Q: The target is a lasso peptide biosynthesis PqqD family chaperone from Clostridium.

Target sequence: MVSKLISLDSIVSQKEDVDVTELNKEKIMMDLDKGKYFMLNETGSAIWDTINEPKSVSEIIESIIKEYDIDRETCESTVLEYLEKLRHEEIVFIN

Starting minibinder sequence: QNNHKGIDELNKDYSEEQHKAIARIFKKTKKKVLKLKKEKGLSKEEIAELVKKYMLEDFAKIKELGIPVSDVEQAIAIFILVFVIKNQ

Computed backbone of the complex, before any changes:
């Protein structure tokens, strides 16, 4: 079922034991528990790297803004949209 | 509708049962290679060759189960597990 809306205060963590490598700045991932493998684009890969430990959405946004030339409003909408996709695949968890 | 979601499932369009079969097969191979790596002190090159060998056999089994695995899917899966296991 669709979970609750993600907020700036939501805490995000990576699923353990996802096998990850990188090709041309894009993450290629394998979730062996589910027998699925997929690719994150450069934006999603950057977001994934910010969550090397549990972080709030606001902390993720600050990390992205420091590294990329992107306005805050665009960054917020992009991060929230991406986190929803990652949660849908159950490779990140919220709270 | 062409969703530019930025996350692409590379082996989509399989049933849940098919995904579980793939999961069982790859988990067994990963466990076997990691055990050999620990027991025999294999070089990264030897691990890569071993993973490639076992996964080619794994994909033969997957195809025998009727799962339509493309050549691109095979290359990507092998690339991921070779990288992960040799650097673990």
């Amino acid at each position: 079922m669709v979970s609750k809306l993600i907020s700036l205060d939501s805490i995000v963590s990576q699923k353990e034991d996802v096998d990850v490598t990188e090709l041309n700045k894009e993450k290629i991932m394998m979730d062996l528990d589910k027998g699925k493998y997929f690719m994150l684009n450069e934006t999603g890969s950057a977001i994934w790297d910010t969550i090397n430990e549990p972080k709030s959405v606001s902390e993720i946004i600050e990390s992205i803004i420091k590294e990329y030339d992107i306005d805050r409003e665009t960054c917020e909408s992009t991060v929230l949209e991406y986190l929803e996709k990652l949660r849908h695949e159950e490779i990140v968890f919220i709270n | 509708q062409n969703n530019h979601k930025g996350i692409d499932e590379l082996n989509k369009d399989y049933s849940e049962e098919q995904h579980k079969a793939i999961a069982r097969i790859f988990k067994k191979t990963k466990k076997k290679v990691l055990k050999l790596k620990k027991e025999k002190g294999l070089s990264k090159e030897e691990i890569a060759e071993l993973v490639k060998k076992y996964m080619l056999e794994d994909f033969a089994k997957i195809k025998e189960l009727g799962i339509p695995v493309s050549d691109v899917e095979q290359a990507i899966a092998i690339f991921i597990l070779v990288f992960v296991i040799k650097n673990q």

All structures and binding outcomes here are computational estimates, and none has been measured.

Q: Would Lys5Tyr in the binder change how it binds the target?

A: Yes, it is predicted to bind more strongly. Lys5, in the binder's opening loop, hydrogen-bonds through its backbone to target Lys85. As the pose shifts, tyrosine instead rests against target Thr78 and Tyr82, suggesting that this helical surface suits a ring. The variant becomes the current lead.

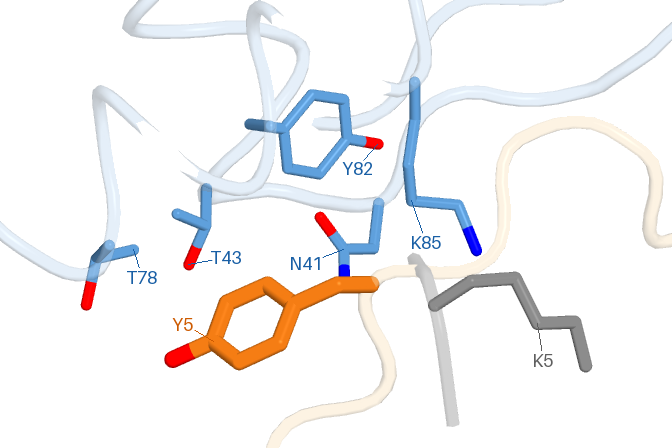
Lys5Tyr near target Thr78, Tyr82 and Lys85, with the old side chain gray, the new one orange and target residues blue. Here and below, any dashes link polar atoms that lie close in one sampled model; the text counts only contacts that most of the models share.

Q: True or false: Asp8Lys/Phe26Tyr strengthens binding.

A: True, predicted binding improves. In the binder's strand, Asp8 only grazes target Phe38, whereas Lys8 pairs backbone to backbone with target Met39. On the first helix, Tyr26 keeps phenylalanine's contacts with target Met30 and Leu32, gives up Gly35 and Tyr37, and hydrogen-bonds to Asp19. Either substitution could be responsible, and both enter the current lead, whose shifted pose puts Tyr5 against target Lys85.

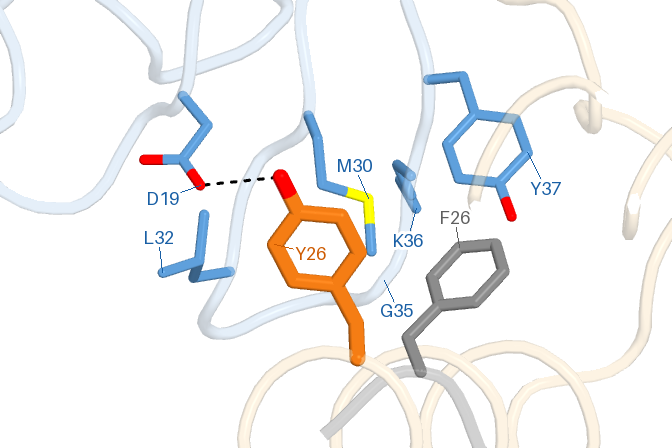
Phe26Tyr near target Asp19, Met30, Leu32 and Tyr37.

Q: Would the Glu73Asn variant bind more weakly than the current lead, or more strongly?

A: Much more weakly, the prediction says. Glu73, on the binder's third helix, lies against target Tyr37 and hydrogen-bonds to it through the backbone. Asn73 makes no lasting contact, and binder Tyr26 loses target Asp19. The cost may come from the overall change in pose.

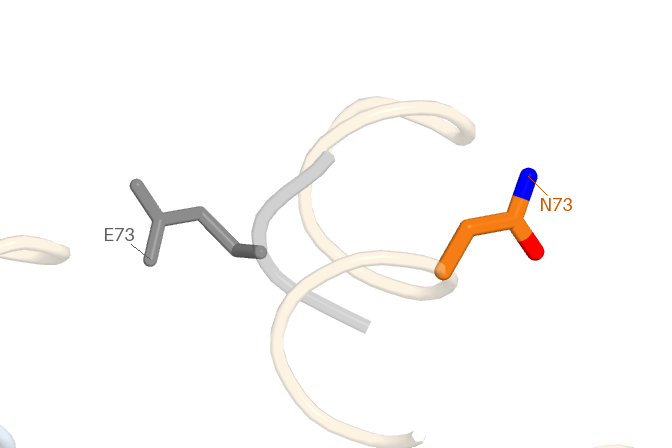
Glu73Asn, with the old binder overlaid on the new pose and no target residue near enough to draw.

Q: Could Tyr5Leu/Glu9Gln/Phe79Leu/Phe83Tyr cost the binder some grip?

A: Yes, the modelled grip loosens. Leu5 trades target Lys85 for glancing contact with Asn41 and Tyr82. In the strand, neutral Gln9 avoids the like charge of target Glu89 but forfeits a salt bridge to Lys36. On the third helix, both substitutions let go of target Thr21, though Tyr83 hydrogen-bonds to Asp19. No single cause can be isolated.

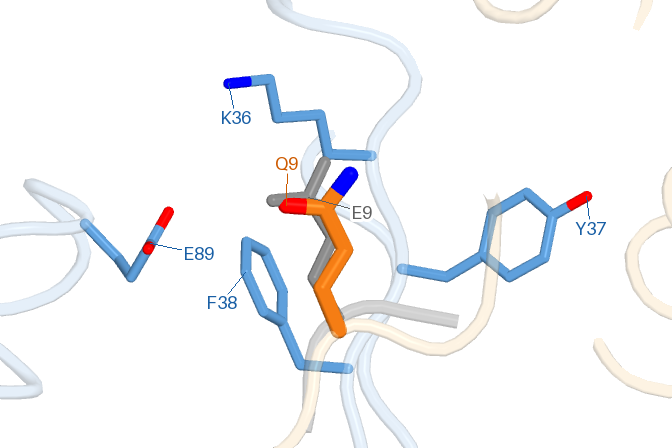
Glu9Gln near target Lys36, Phe38 and Glu89.

Q: Would Glu73Lys bind any differently from the current lead?

A: Yes, far more weakly in the prediction. Like asparagine, lysine loses the hydrogen bond and packing with target Tyr37 as the pose shifts. Since a neutral replacement also fails here, the added positive charge is probably not the whole explanation.

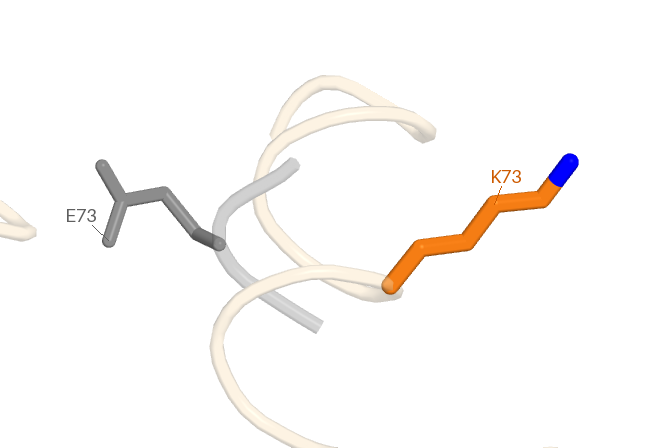
Glu73Lys, with the old binder overlaid on the new pose and no target residue within drawing range.

Q: True or false: Tyr5Phe/Lys30Gln/Glu73Ser/Phe83Ile strengthens binding.

A: False; computed binding weakens. Phe5 leaves target Lys85 for a largely nonpolar pocket lined by Thr43, Gly44, Ile47, Ile64, Thr78, Val79 and Tyr82. However, Gln30 on the first helix reduces a salt bridge with target Asp19 to a hydrogen bond, Ser73 loses target Tyr37, and Ile83 loses target Thr21. These losses may outweigh the filled pocket.

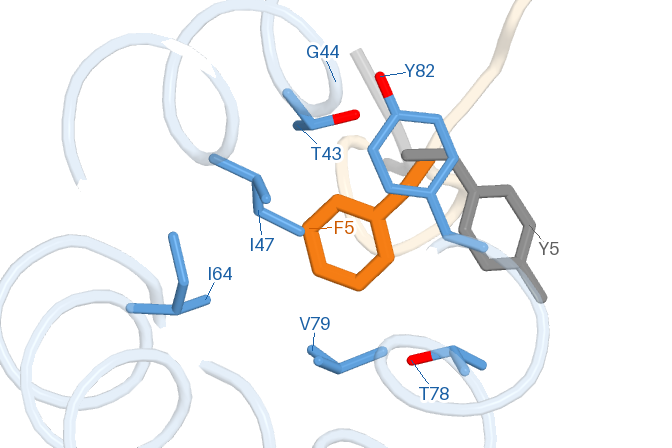
Tyr5Phe among target Thr43, Ile47, Ile64, Val79 and Tyr82, with the old binder overlaid on the new pose.

Q: Would Gln1Ser/Lys8Ile/Tyr26Phe/Phe83Ile make binding weaker or stronger?

A: Far weaker, as modelled. Position 1, at the binder's tip, has little contact either way. Ile8 keeps the backbone pairing with target Met39, and Ile83 still touches target Thr21. Phe26 lacks the hydroxyl that bonds to target Asp19, a plausible contributor, but binder Glu73 also loses its bond to target Tyr37, and the blame cannot be divided.

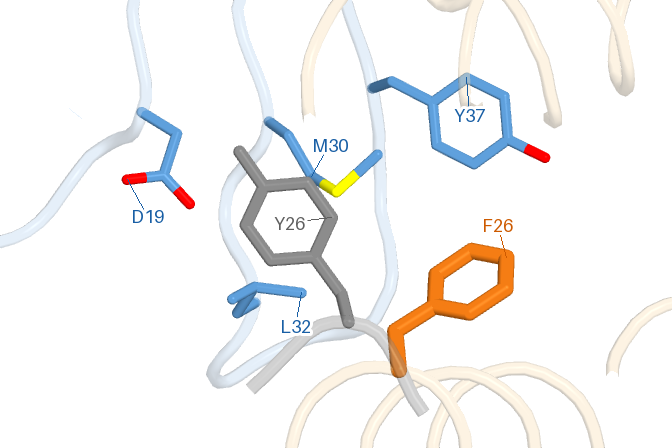
Tyr26Phe near target Asp19, Met30, Leu32 and Tyr37.

Q: Could His19Lys loosen the binder's hold?

A: Yes, a large loss is predicted. His19, on the binder's first helix, hydrogen-bonds to the backbone of target Gly35 and leans on Lys36. Lysine drops that bond and brings its positive charge close to target Lys36, which may be unfavorable in this shifted pose.

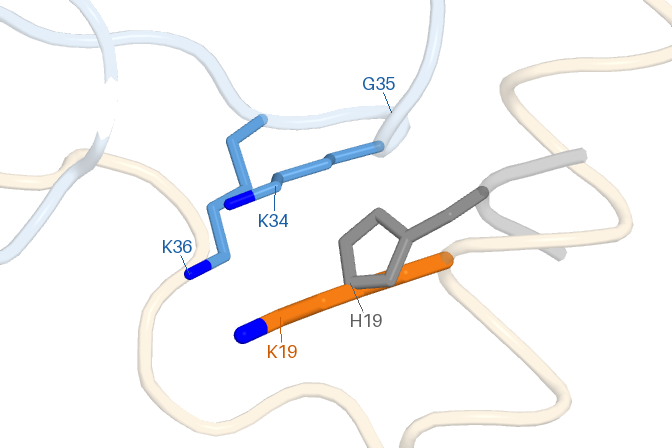
His19Lys near target Lys34, Gly35 and Lys36.

Q: Would Gly6Val make any difference to binding?

A: Yes, binding is expected to be much weaker. Valine keeps the strand's backbone pairing with target Asn41 and adds packing on Tyr82 and Lys85. But binder residues 6 and 7 both lose backbone hydrogen bonds to target Tyr82, so the added bulk may displace the strand in this setting.

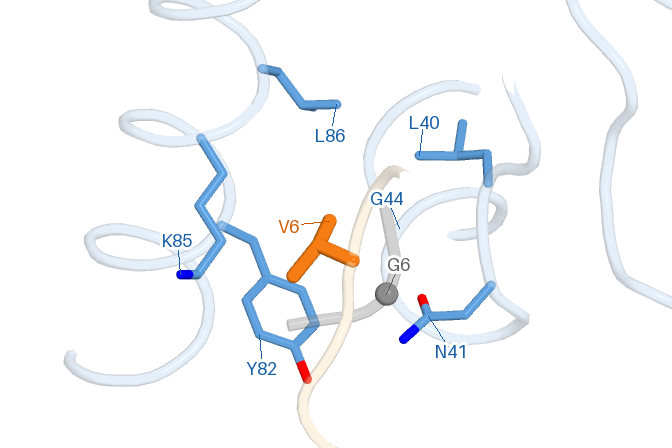
Gly6Val near target Asn41, Tyr82 and Lys85.

Q: True or false: His4Phe/Gly6Val strengthens binding.

A: False; predicted binding falls far below the current lead's. Neither histidine nor phenylalanine at loop position 4 settles on the target. Val6 again presses on target Tyr82 and Lys85 while the backbone bonds to Tyr82 disappear, much as with valine alone.

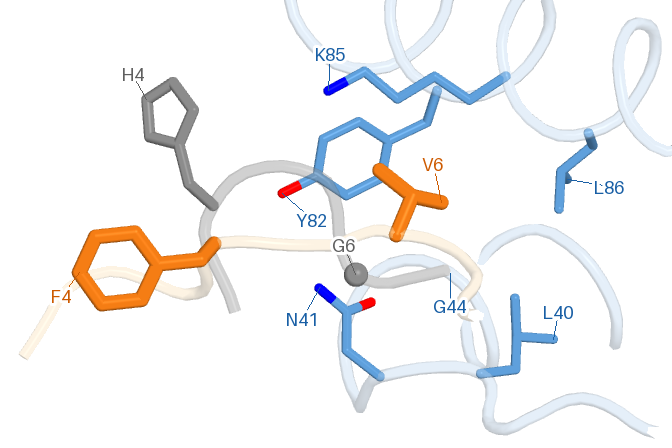
His4Phe/Gly6Val with target Asn41, Tyr82 and Lys85.

Q: Would the Val84Lys variant be weaker than the current lead, or stronger?

A: Much weaker, by prediction. Val84, on the third helix, packs against target Asp19. Lysine might offer a salt bridge there, but forms none and merely brushes target Thr21. The pose shifts and binder Glu73 loses target Tyr37, suggesting that a compact side chain seats this helix better.

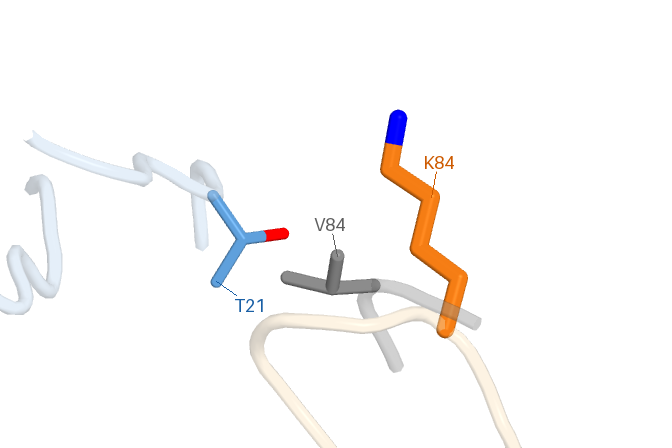
Val84Lys near target Thr21, with the old binder overlaid on the new pose.

Q: Could Lys30Phe/Glu73Phe cost the binder some of its hold?

A: Yes, it is predicted to fare far worse, with no reliable bound arrangement emerging. Phe30 cannot reproduce lysine's salt bridge to target Asp19, and Phe73 replaces a residue lying against target Tyr37. Where the rings would go is unknown.

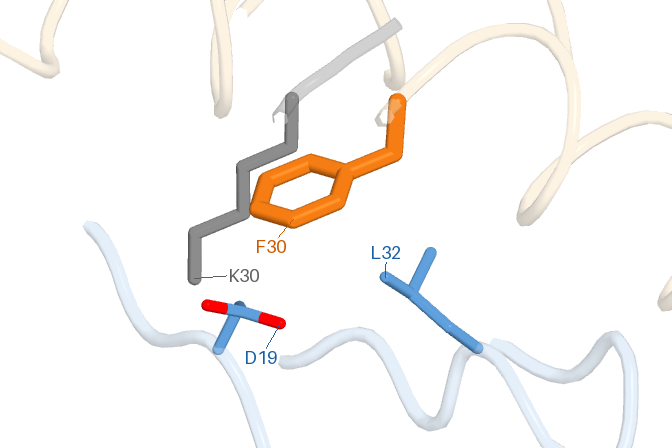
Lys30Phe with target Asp19 and Leu32.

Q: Would His4Phe/Gly6Val/His19Lys/Glu73Asn bind any differently from the current lead?

A: Yes, more strongly in the prediction, although each substitution appears in an earlier losing variant. Position 4, previously unengaged, now packs on target Thr43 and Tyr68, with backbone hydrogen bonds to Asn41 and Thr43. Val6 exchanges glycine's bond to target Tyr82 for extra bonding and packing with Asn41, and binder Tyr5 enters the pocket around target Ile47.

Lys19 loses histidine's hydrogen bond but lies against target Gly35 and Lys36 without the earlier charge conflict, and Asn73 keeps glutamate's contacts with target Tyr37. The better seated loop may explain the gain, but the contacts do not show why it takes this combination. The whole set joins the current lead.

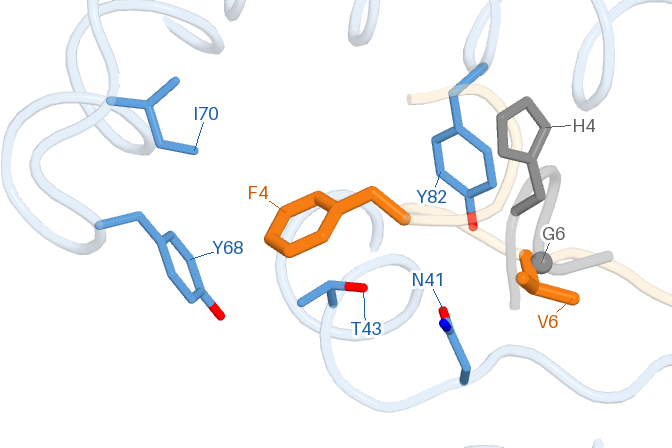
His4Phe/Gly6Val near target Asn41, Thr43, Tyr68 and Tyr82.

Q: True or false: Tyr5Trp strengthens binding.

A: False; predicted binding is essentially unchanged. Tryptophan keeps tyrosine's pocket contacts, extends to target Ile64 and Tyr68, and hydrogen-bonds to Thr78. The pocket seems to accept a larger ring without rewarding it, so the current lead keeps Tyr5.

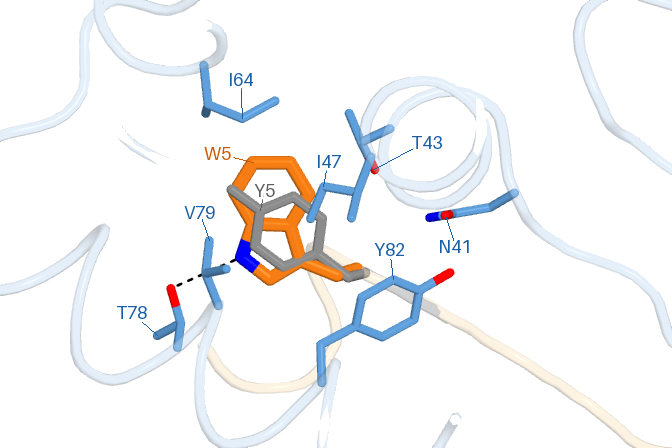
Tyr5Trp among target Thr43, Ile47, Ile64, Thr78 and Tyr82.

Q: Would Gln1Ser/Tyr5Asn/Val6Gly/Lys8Ser bind more weakly or more strongly?

A: More weakly, the model suggests. Position 1 stays marginal, and Gly6 and Ser8 keep their backbone pairing with target Asn41 and Met39. But small, polar Asn5 leaves the pocket for a backbone bond to target Lys85, Gly6 loses valine's packing, and binder Phe4 loses its hydrogen bonds. The emptied pocket is a likely contributor, though it is not tested alone.

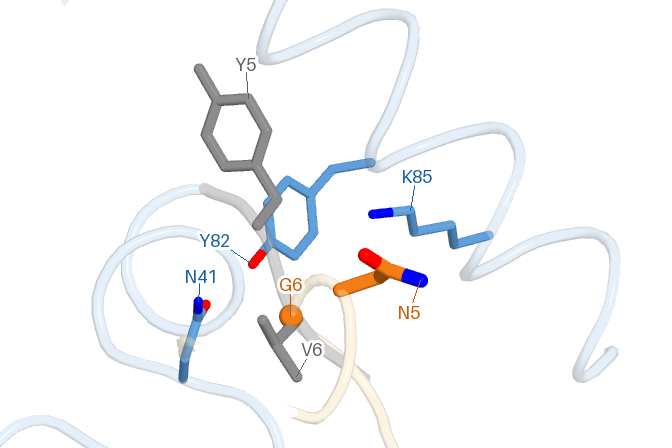
Tyr5Asn/Val6Gly near target Asn41, Tyr82 and Lys85, with the old binder overlaid on the new pose.

Q: Could Phe4Ile/Tyr5His/Tyr26Arg/Lys27Tyr loosen the grip?

A: Yes, the predicted result is far worse, and no placement can be trusted. The substitutions replace the binder's rings at target Tyr68 and in the pocket, along with the first-helix residues that touch target Asp19, Met30 and Leu32. Disturbing both regions may be too much, but there are no dependable new contacts to confirm it.

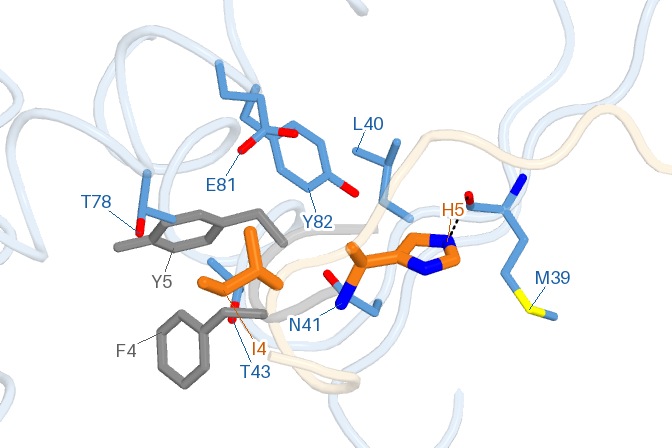
Phe4Ile/Tyr5His with target Asn41, Thr43, Thr78 and Tyr82.

Q: Would Ile7Thr/Leu10Ile bind any differently from the current lead?

A: Yes, far more weakly, as computed. Ile7, in the strand, nestles among target Phe38, Leu40, Tyr82, Lys85, Leu86, Glu89 and Ile91. Smaller, more polar threonine keeps only Phe38 and Glu89. Just past the strand, Ile10 preserves leucine's packing but loses its backbone bond with target Tyr37. Either could unsettle the strand, and binder Phe4 loses its hydrogen bonds too.

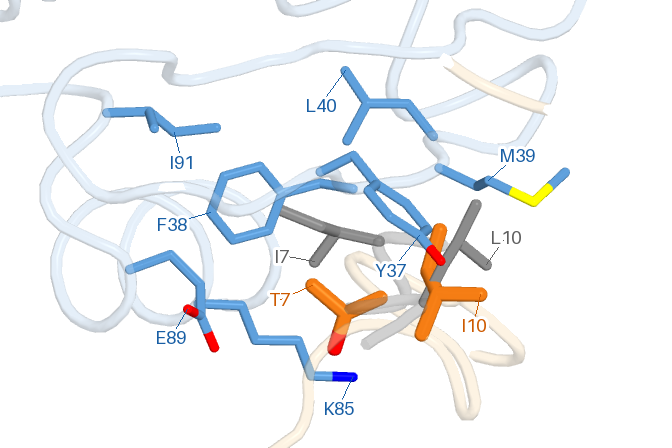
Ile7Thr/Leu10Ile near target Tyr37, Phe38, Leu40 and Ile91.

Q: Which design comes out best overall?

A: The one carrying His4Phe/Lys5Tyr/Gly6Val/Asp8Lys/His19Lys/Phe26Tyr/Glu73Asn. It is predicted to bind far better than the starting design, with a confidently modelled interface.

Final sequence: QNNFYVIKELNKDYSEEQKKAIARIYKKTKKKVLKLKKEKGLSKEEIAELVKKYMLEDFAKIKELGIPVSDVNQAIAIFILVFVIKNQ

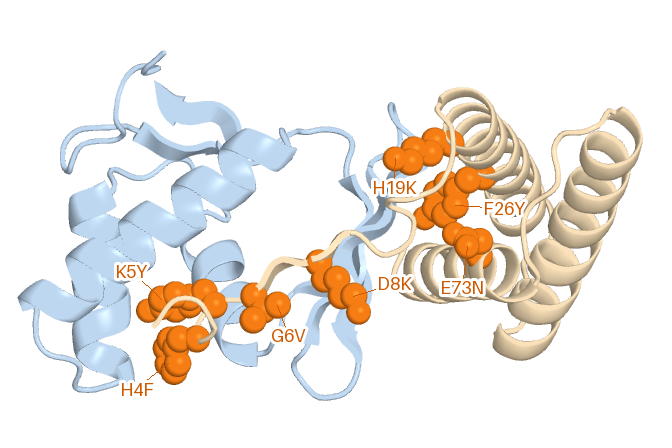
The final complex, with the target pale blue, the binder pale orange and side chains that differ from the start as orange spheres.

Q: What does this target want from a binder?

A: The predictions favor backbone pairing from binder positions 6, 8 and 10 to target Asn41, Met39 and Tyr37, flanked by well-buried side chains. That means an aromatic ring at 5, tyrosine or tryptophan, in the pocket by target Ile47 and Tyr82, and a branched nonpolar residue such as isoleucine at 7, between target Phe38 and Leu86. The best design also has leucine at 10 and phenylalanine at 4.

On the helices, they favor Tyr26 and Lys30 as polar partners for target Asp19, a compact residue at 84, contact from 73 to target Tyr37, and nonpolar residues at 79, 80 and 83 over target Thr21.

They argue against small polar residues at 5 or 7, lysine at 84, and giving up the bonds to target Asp19, though much of this evidence comes from combined substitutions. Val6, Lys19 and Asn73 each fare badly alone and are favored only as a set with Phe4.